The binder covers a largely helical surface of its target, a tetracyclin repressor-like C-terminal domain-containing protein. Prolines, alanines, leucines and aromatic residues make up much of this surface, with charged and polar side chains alongside them. The binder is a minibinder of 75 residues in three helices. All structures and changes in binding described here are computational predictions, and none has been checked by experiment.

Target sequence: MHHYFGSKDKLFLAAIQAPADPGDFLPEVLAGGRDDLGRNVVRMLLRVWDGPMRPAALALVRSAVTNEWSARLLREFLVSQVLRRVVGTLDMPAREREIRGSLAASQLIGLVVGRYVLKLEPLVSASPDWLAATVGPNVQRYLTGPIELPEP

Starting binder sequence: SPGEAVAEQLVEDVRAEAGDDGYDTPASLTFLLNIGRLFARDLRRAIANGEPGLAALQQALSLTEDFIQVHEDAL

The predicted pose of the binder on its target:
Amino acid sequence: MHHYFGSKDKLFLAAIQAPADPGDFLPEVLAGGRDDLGRNVVRMLLRVWDGPMRPAALALVRSAVTNEWSARLLREFLVSQVLRRVVGTLDMPAREREIRGSLAASQLIGLVVGRYVLKLEPLVSASPDWLAATVGPNVQRYLTGPIELPEP
Amino acid sequence: SPGEAVAEQLVEDVRAEAGDDGYDTPASLTFLLNIGRLFARDLRRAIANGEPGLAALQQALSLTEDFIQVHEDAL
Repeated sequence: MHHYFGSKDKLFLAAIQAPADPGDFLPEVLAGGRDDLGRNVVRMLLRVWDGPMRPAALALVRSAVTNEWSARLLREFLVSQVLRRVVGTLDMPAREREIRGSLAASQLIGLVVGRYVLKLEPLVSASPDWLAATVGPNVQRYLTGPIELPEP
Repeated sequence: SPGEAVAEQLVEDVRAEAGDDGYDTPASLTFLLNIGRLFARDLRRAIANGEPGLAALQQALSLTEDFIQVHEDAL
């Protein structure tokens, strides 16, 4: 059996690793238009967690449980740098965008905790495409679908 | 400082997680560094704009700058 051995394989894998800047995911999330936001956000979240950024993502989630500053960093990644930019493309009042982004973030956090921290077997064994198709519509509803806003 | 201690613990946690699974530690630390830089930028903007809670904003910025320095040193 032939074994392709060498540093060239390691250099290739390193060259295709995901971008290190959180904002670099935004064009991919927006690529399918307004109606695909929920599915694409879930897909991109799973790419981060299944890719070279997992150690950073996992360390930050664990730290955020007990450390308020780390929780602000996790919020910055999920809400301020990705979801707020996504909902910022939507023609709606700023208060509504913040509520919708927070609801979407809560769903995404729950998925991450269930799959990567609690390791609930059906979520662990599920494909990223199935999760995006199944959880994505819930996220989509929070971002663009019908919700009843709370009173000011 | 308390901010340096938290940041140092995060770097250690990233290294432990990356080492066990063969993940790229520099890429993970760079990811956190970039999040920190974006947060520091937003905090500086809030301070410059006179947003309420100046003391809390200054403290958050100081912790974030410590975080950035620790990660820059780790890379």

Target residues are labelled as such, and all others belong to the binder. At the start, helix 1 runs along target Pro55, Leu58 and Ala59. Helix 2 reaches from target Pro52, across target Ala56, Leu73 and Phe77, to target Gln81, while helix 3 rests on target Trp69. Each variant is made from and compared with the reference, meaning the best design so far, which is initially the starting binder.

## Variant 1: Leu38Asp

With Leu38Asp, the modelled interaction gets much weaker. Leu38 on helix 2 lies against target Pro22 and Gln81, and the variant has no reliably predicted binding position. Aspartate probably removes useful nonpolar contact while putting a charge where it is costly to shed water.

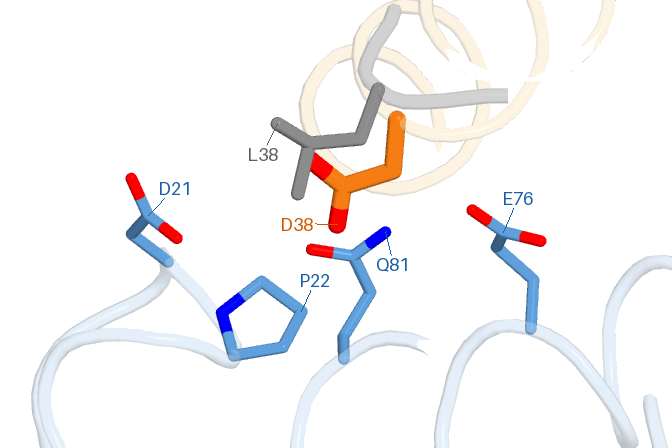
Leu38Asp is overlaid on the reference pose, with the old side chain in gray, the new one in orange, and target Asp21, Pro22, Glu76 and Gln81 in blue. In every panel, a dashed line is a polar contact in that particular model; only those that persist from model to model count as bonds in the text.

## Variant 2: Asn34His + Thr64Val

Asn34His + Thr64Val greatly weakens the modelled interaction. In the reference, Asn34 on helix 2 hydrogen-bonds to the backbone of target Ala20, and Thr64 on helix 3 both touches and hydrogen-bonds to target Trp69. Histidine changes the geometry of the first bond, and valine lacks the hydroxyl for the second. The variant cannot be placed with confidence, and either substitution could be responsible.

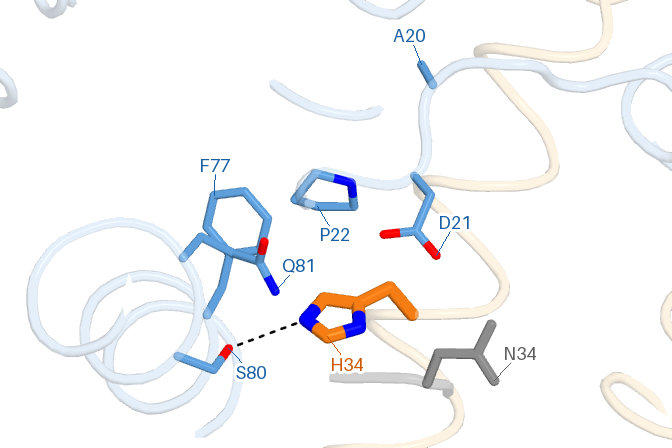
Asn34His is shown with target Ala20, Pro22, Phe77 and Gln81.

## Variant 3: Pro26Thr

Pro26Thr makes the modelled interaction much stronger, and this variant becomes the reference. Pro26, early in helix 2, has no consistent target contact, and threonine only grazes target Phe12 and Ala15. More changes nearby: Asp24 and Ala27 gain contact with target Pro52, and Ser28 with target Pro55. Meanwhile, Asn34 loses its bond to target Ala20, and Ile35 leaves target Pro22. Proline constrains the backbone, so replacing it plausibly lets this end of the helix settle against the target.

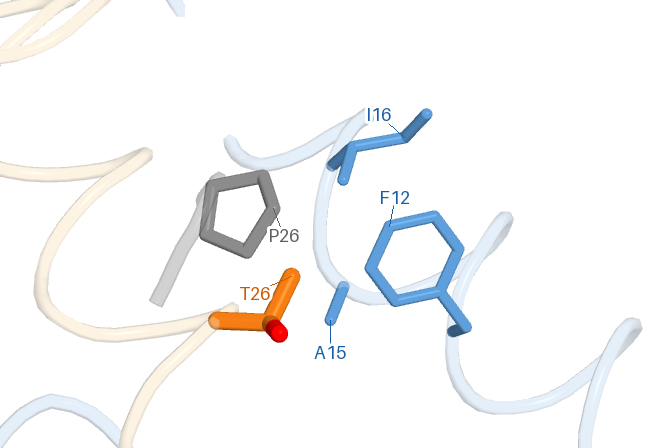
Pro26Thr appears with target Phe12, Ala15 and Ile16.

## Variant 4: Leu32Trp

The modelled interaction gets far weaker with Leu32Trp. Leu32 on helix 2 sits against target Ala56 and Leu60, in the middle of the covered surface. No dependable pose emerges with tryptophan, suggesting that its double ring is too large for a space that leucine already fills.

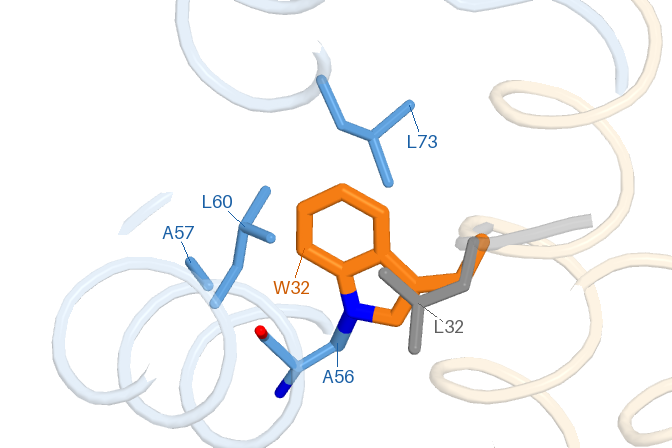
Leu32Trp is drawn among target Ala56, Ala57, Leu60 and Leu73.

## Variant 5: Leu32Phe + Gly36Tyr

Leu32Phe + Gly36Tyr gives a much weaker modelled interaction. Phenylalanine replaces the leucine facing target Ala56 and Leu60, and tyrosine adds a ring one turn along, where Gly36 just brushes target Leu73. The resulting pose is uncertain. Crowding would agree with the Leu32Trp result, although the effects of the two rings cannot be separated.

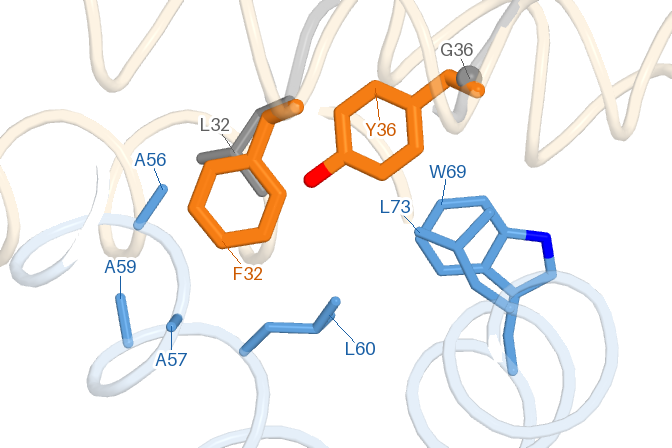
Leu32Phe + Gly36Tyr is overlaid on the reference pose near target Ala56, Leu60, Trp69 and Leu73.

## Variant 6: Leu10Lys + Thr64Val

Combining Leu10Lys + Thr64Val leaves the modelled interaction far weaker. Leu10 on helix 1 contacts target Ala59 and Leu60, and Thr64 rests on target Trp69, but the variant has no reliable pose. Lysine's charge seems poorly suited to that nonpolar patch. However, Thr64Val is shared with variant 2 and could contribute to both losses.

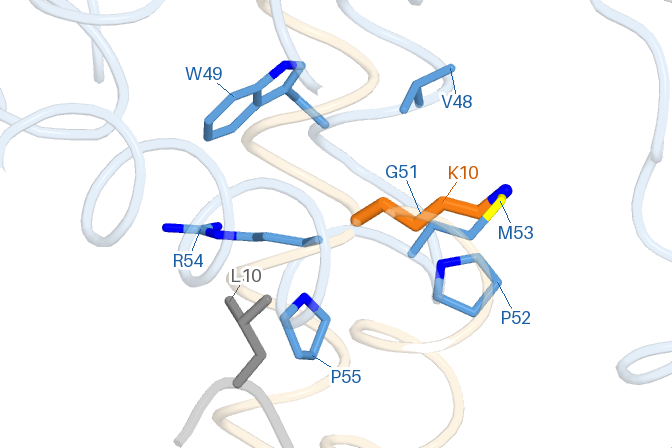
Leu10Lys is superimposed on the reference pose, with target Val48, Trp49 and Gly51 through Pro55 drawn.

## Variant 7: Val14Trp

Val14Trp sharply weakens the modelled interaction. Val14 on helix 1 meets the ring of target Pro55, and with tryptophan the binder can no longer be positioned confidently. A compact side chain probably allows a close approach that a bulky one obstructs.

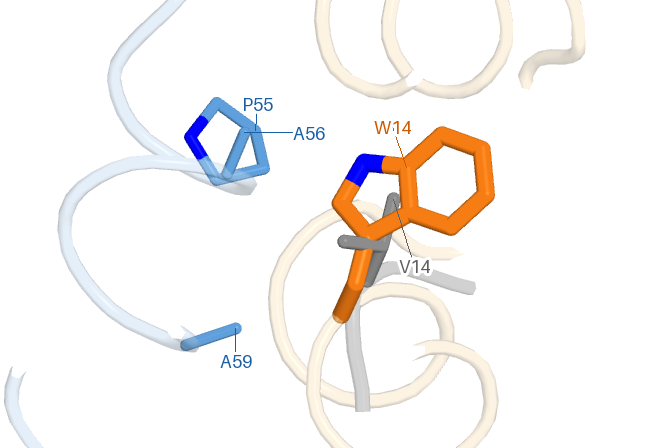
Val14Trp is shown beside target Pro55, Ala56 and Ala59.

## Variant 8: Val14Trp + Phe31Leu

With Val14Trp + Phe31Leu, the modelled interaction is again much weaker. In the reference, Val14 touches target Pro55, and Phe31 on helix 2 lies against target Met53 and Phe77. Shrinking residue 31 does not restore a trustworthy pose. Because Val14Trp alone causes a large loss, this pair says little about leucine at position 31.

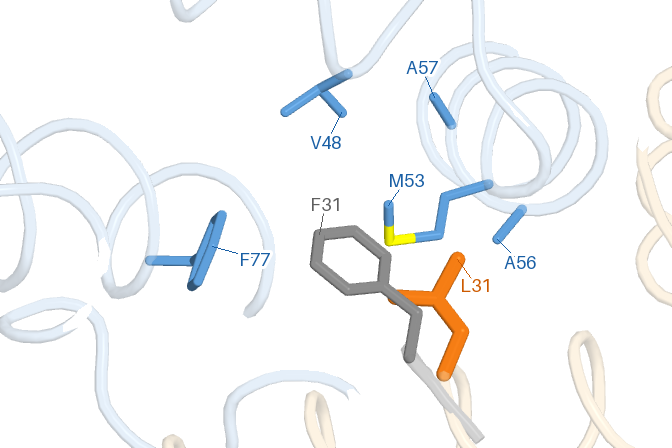
Phe31Leu is overlaid on the reference pose among target Val48, Met53, Ala56 and Phe77.

## Variant 9: Ser28Trp

Ser28Trp makes the modelled interaction far weaker. Ser28 on helix 2 nestles against target Pro55 and Ala56 and hydrogen-bonds to the backbone of target Pro52 and Ala56. Tryptophan removes the hydroxyl and needs much more room, either of which could explain why no convincing pose is found.

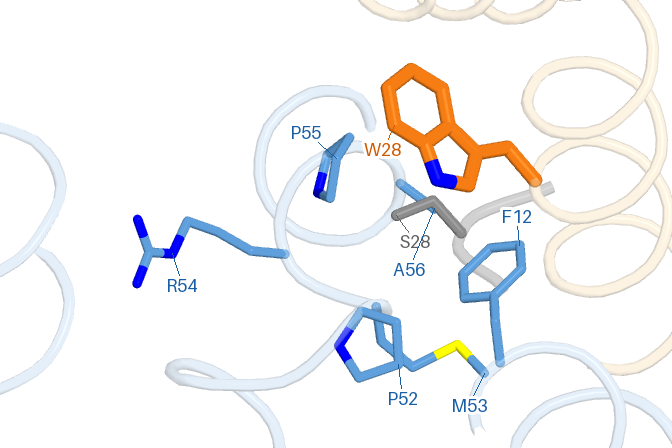
Ser28Trp appears with target Phe12 and Pro52 through Ala56.

## Variant 10: Asp24Ala + Phe39Arg

The modelled interaction gets stronger with Asp24Ala + Phe39Arg, and both helix 2 substitutions join Pro26Thr in the reference. Phe39 contacts target Trp69, Arg72, Leu73 and Glu76. Arginine keeps the contact with target Leu73 and forms a salt bridge with target Glu76, though it lies near the like charge of target Arg72. Ala24 retains little of Asp24's contact with target Pro52, while Tyr23 gains contacts with target Phe12 and Ile16. The salt bridge is a plausible source of the gain, but the result belongs to the pair.

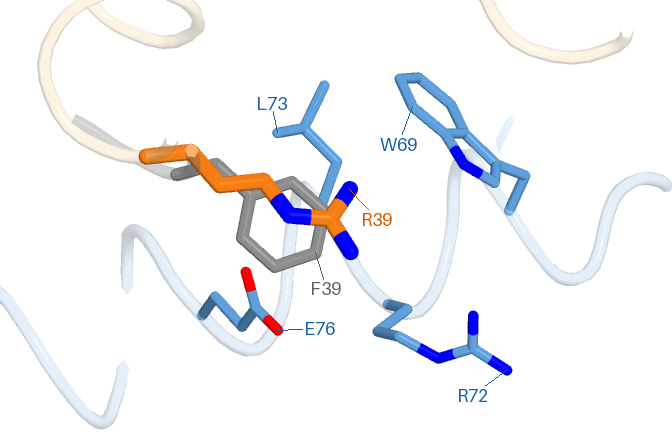
Phe39Arg is shown with target Trp69, Arg72, Leu73 and Glu76.

## Variant 11: Arg39Trp

Arg39Trp weakens the modelled interaction, so arginine stays. Tryptophan touches target Trp69, Arg72, Leu73 and Glu76, as phenylalanine does, but gives up the salt bridge. Pairing with target Glu76 appears to be worth more here than broad aromatic contact, even with a positive target residue nearby.

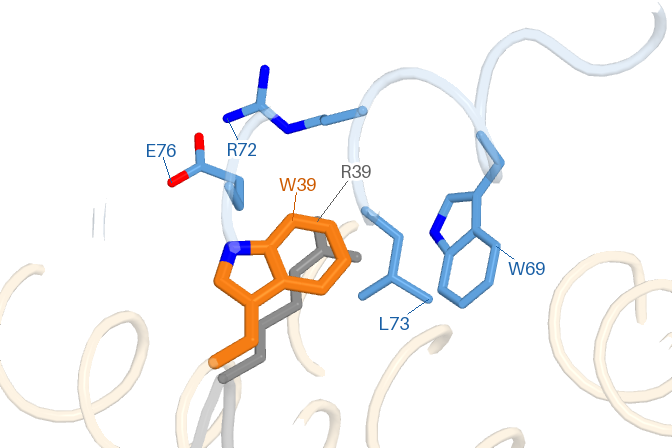
Arg39Trp is drawn beside target Trp69, Arg72, Leu73 and Glu76.

## Variant 12: Tyr23His

Tyr23His leaves the modelled interaction about the same and is not carried forward. Tyr23, at the start of helix 2, contacts target Phe12, Leu13, Ile16 and Pro52. Histidine keeps the latter two and adds a hydrogen bond to the backbone of target Ile16. The bond may offset the lost packing, or these contacts may simply contribute little.

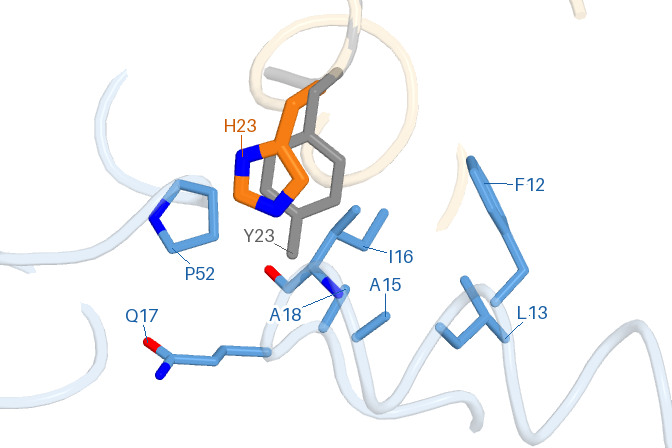
Tyr23His appears among target Phe12, Leu13, Ile16 and Pro52.

## Variant 13: Ala27Tyr

With Ala27Tyr, the modelled interaction is essentially unchanged, and the reference stands. Ala27 on helix 2 touches target Pro52, whereas tyrosine also reaches target Ala14, Gln17, Ala18, Pro19 and Met53. The binder shifts, bringing Asp13 onto target Ala59 and taking Val14 off target Ala56. Tyr23 trades target Phe12 and Ile16 for target Ala14 and a hydrogen bond to target Gln17. The gains and losses may cancel, so wider contact need not mean a better design.

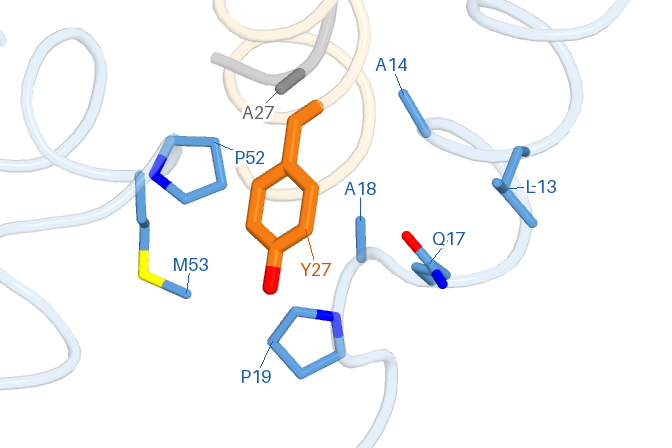
Ala27Tyr is shown with target Ala14, Gln17, Pro19, Pro52 and Met53.

## Variant 14: Tyr23Glu + Arg39Trp

Tyr23Glu + Arg39Trp produces a much weaker modelled interaction. Glu23 keeps none of tyrosine's steady contacts, and Trp39 again exchanges the salt bridge to target Glu76 for aromatic packing. Asp13 gains contact with target Ala59. The loss exceeds that of Arg39Trp alone, suggesting that Tyr23Glu adds a cost in this setting.

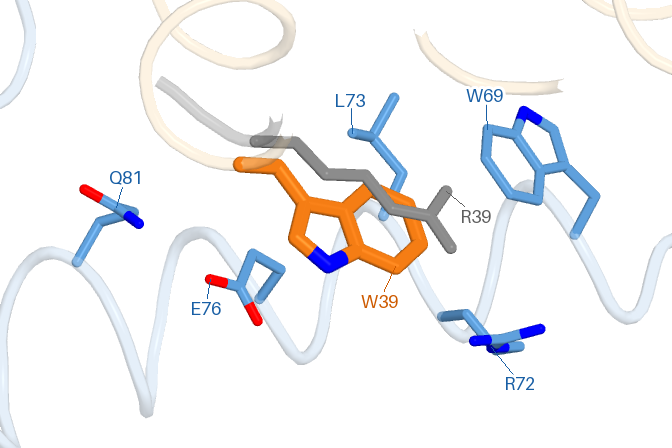
Arg39Trp is drawn with target Trp69, Arg72, Leu73, Glu76 and Gln81.

## Variant 15: Tyr23Glu

On its own, Tyr23Glu leaves the modelled interaction roughly level, and tyrosine is retained. Glutamate gives up target Phe12, Leu13 and Ile16 and only skims target Pro52. Tyrosine's packing thus seems dispensable while Arg39 is present. Taken with variant 14, this hints that the binder tolerates a loosened end of helix 2 only while it is well held farther along.

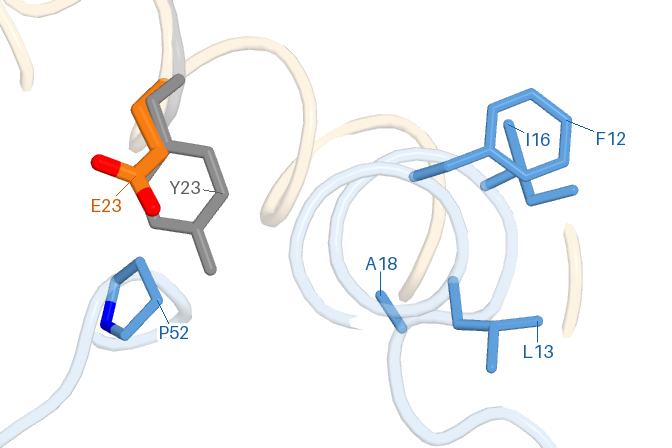
Tyr23Glu appears with target Phe12, Leu13, Ile16 and Pro52.

## Variant 16: Asp42Glu

Asp42Glu makes no appreciable difference to the modelled interaction and is not kept. Both acids hydrogen-bond to target Gln81 from this position on helix 2. Glutamate preserves the charge and the bond, and there appears to be room for its extra length.

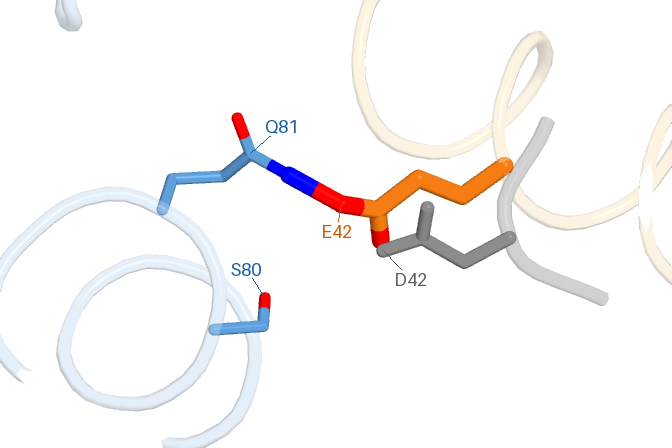
Asp42Glu is shown beside target Ser80 and Gln81.

## Variant 17: Ser28Lys + Phe31Trp

The modelled interaction becomes far weaker with Ser28Lys + Phe31Trp. In the reference, Ser28 bonds to the backbone of target Pro52 and Ala56, and Phe31 fits among target Pro22, Met53, Ala56 and Phe77. Both replacements are larger, and the variant's placement is unreliable. Losing the small serine would fit the Ser28Trp result, but Trp31 may also interfere.

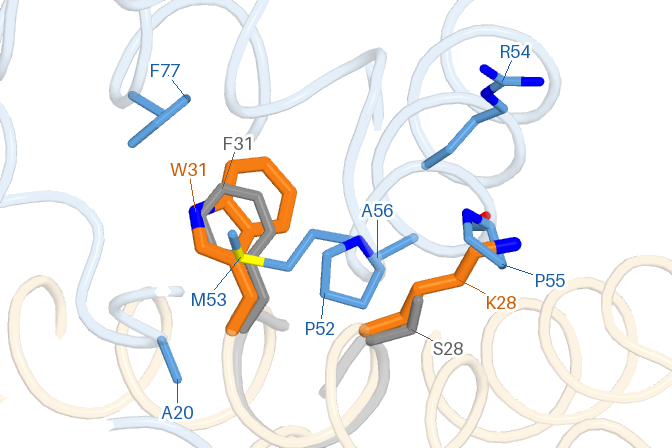
Ser28Lys + Phe31Trp is overlaid on the reference pose near target Pro52, Met53, Ala56 and Phe77.

## Variant 18: Leu63Glu

Leu63Glu strengthens the modelled interaction and enters the reference. Leu63 on helix 3 lies against target Trp69. Glutamate maintains that contact and adds a hydrogen bond, while Pro2 on helix 1 also comes to touch target Trp69. The likely advantage is that glutamate suits both features of the indole ring: its methylene groups can rest on the nonpolar surface while its carboxylate accepts a bond from the NH.

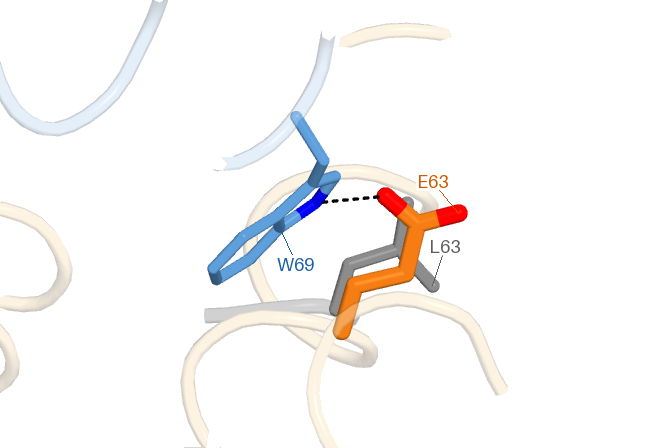
Leu63Glu is drawn next to target Trp69.

## Variant 19: Ala18Met

With Ala18Met, the modelled interaction gets weaker, and alanine remains. Both side chains contact target Pro55 from helix 1, but in the variant the neighbouring Glu17 loses its contact with target Leu58. Methionine finds no new partner, and its length may nudge this part of the helix away.

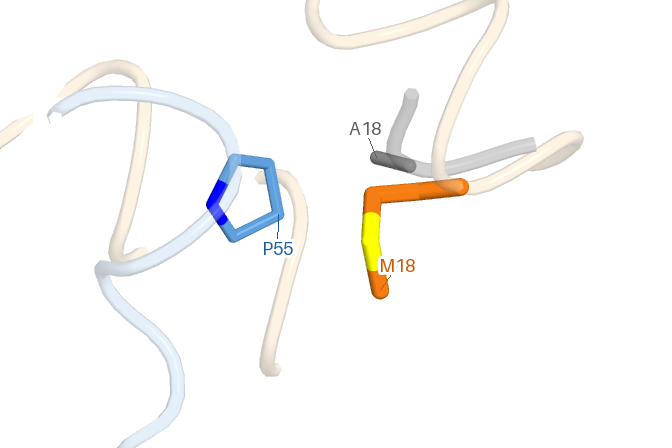
Ala18Met is shown beside target Pro55.

## The best design

The best design is variant 18, which carries Asp24Ala + Pro26Thr + Phe39Arg + Leu63Glu. Its modelled interaction is much stronger than that of the starting binder, and its interface is predicted with confidence.

Final binder sequence: SPGEAVAEQLVEDVRAEAGDDGYATTASLTFLLNIGRLRARDLRRAIANGEPGLAALQQALSETEDFIQVHEDAL

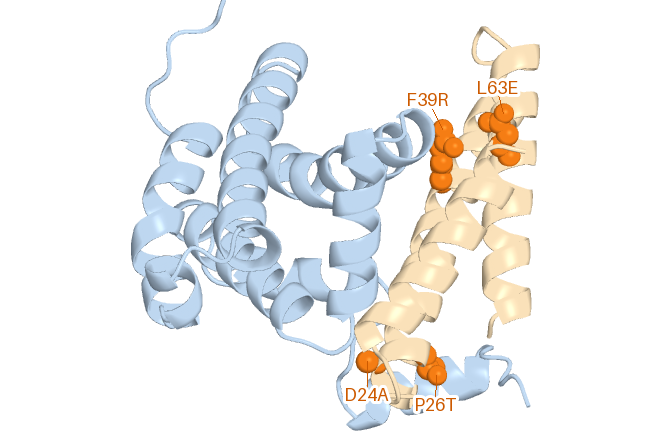
The whole final complex shows the target in pale blue and the binder in pale orange, with Asp24Ala + Pro26Thr + Phe39Arg + Leu63Glu as orange spheres.

## What this target wants from a binder

The predictions favor compact side chains around target Pro52, Pro55 and Ala56. Ser28 supplies a small hydroxyl that reaches the target backbone, while Val14, Ala18 and Leu32 provide close nonpolar contact. Enlarging any of these weakens the modelled interaction. Leu10, Phe31, Ile35, Leu38 and Phe67 complete the hydrophobic face. Of these, only Leu38 is tested alone, and it is strongly preferred to aspartate.

Around that core, the predictions favor side chains that combine packing with a specific polar partner: Arg39 with target Glu76, and Glu63 with target Trp69. They also strongly favor threonine over proline at position 26, probably through its effect on how helix 2 sits. Ala24 accompanies these choices, but its own contribution is unknown.

Positions 23, 27 and 42 accept the single substitutions tried without a predicted gain, although tolerance at position 23 appears to depend on residue 39. The predictions argue against bulky residues at positions 14, 18, 28 and 32, aspartate at position 38, and trading the salt bridge at position 39 for a large aromatic ring.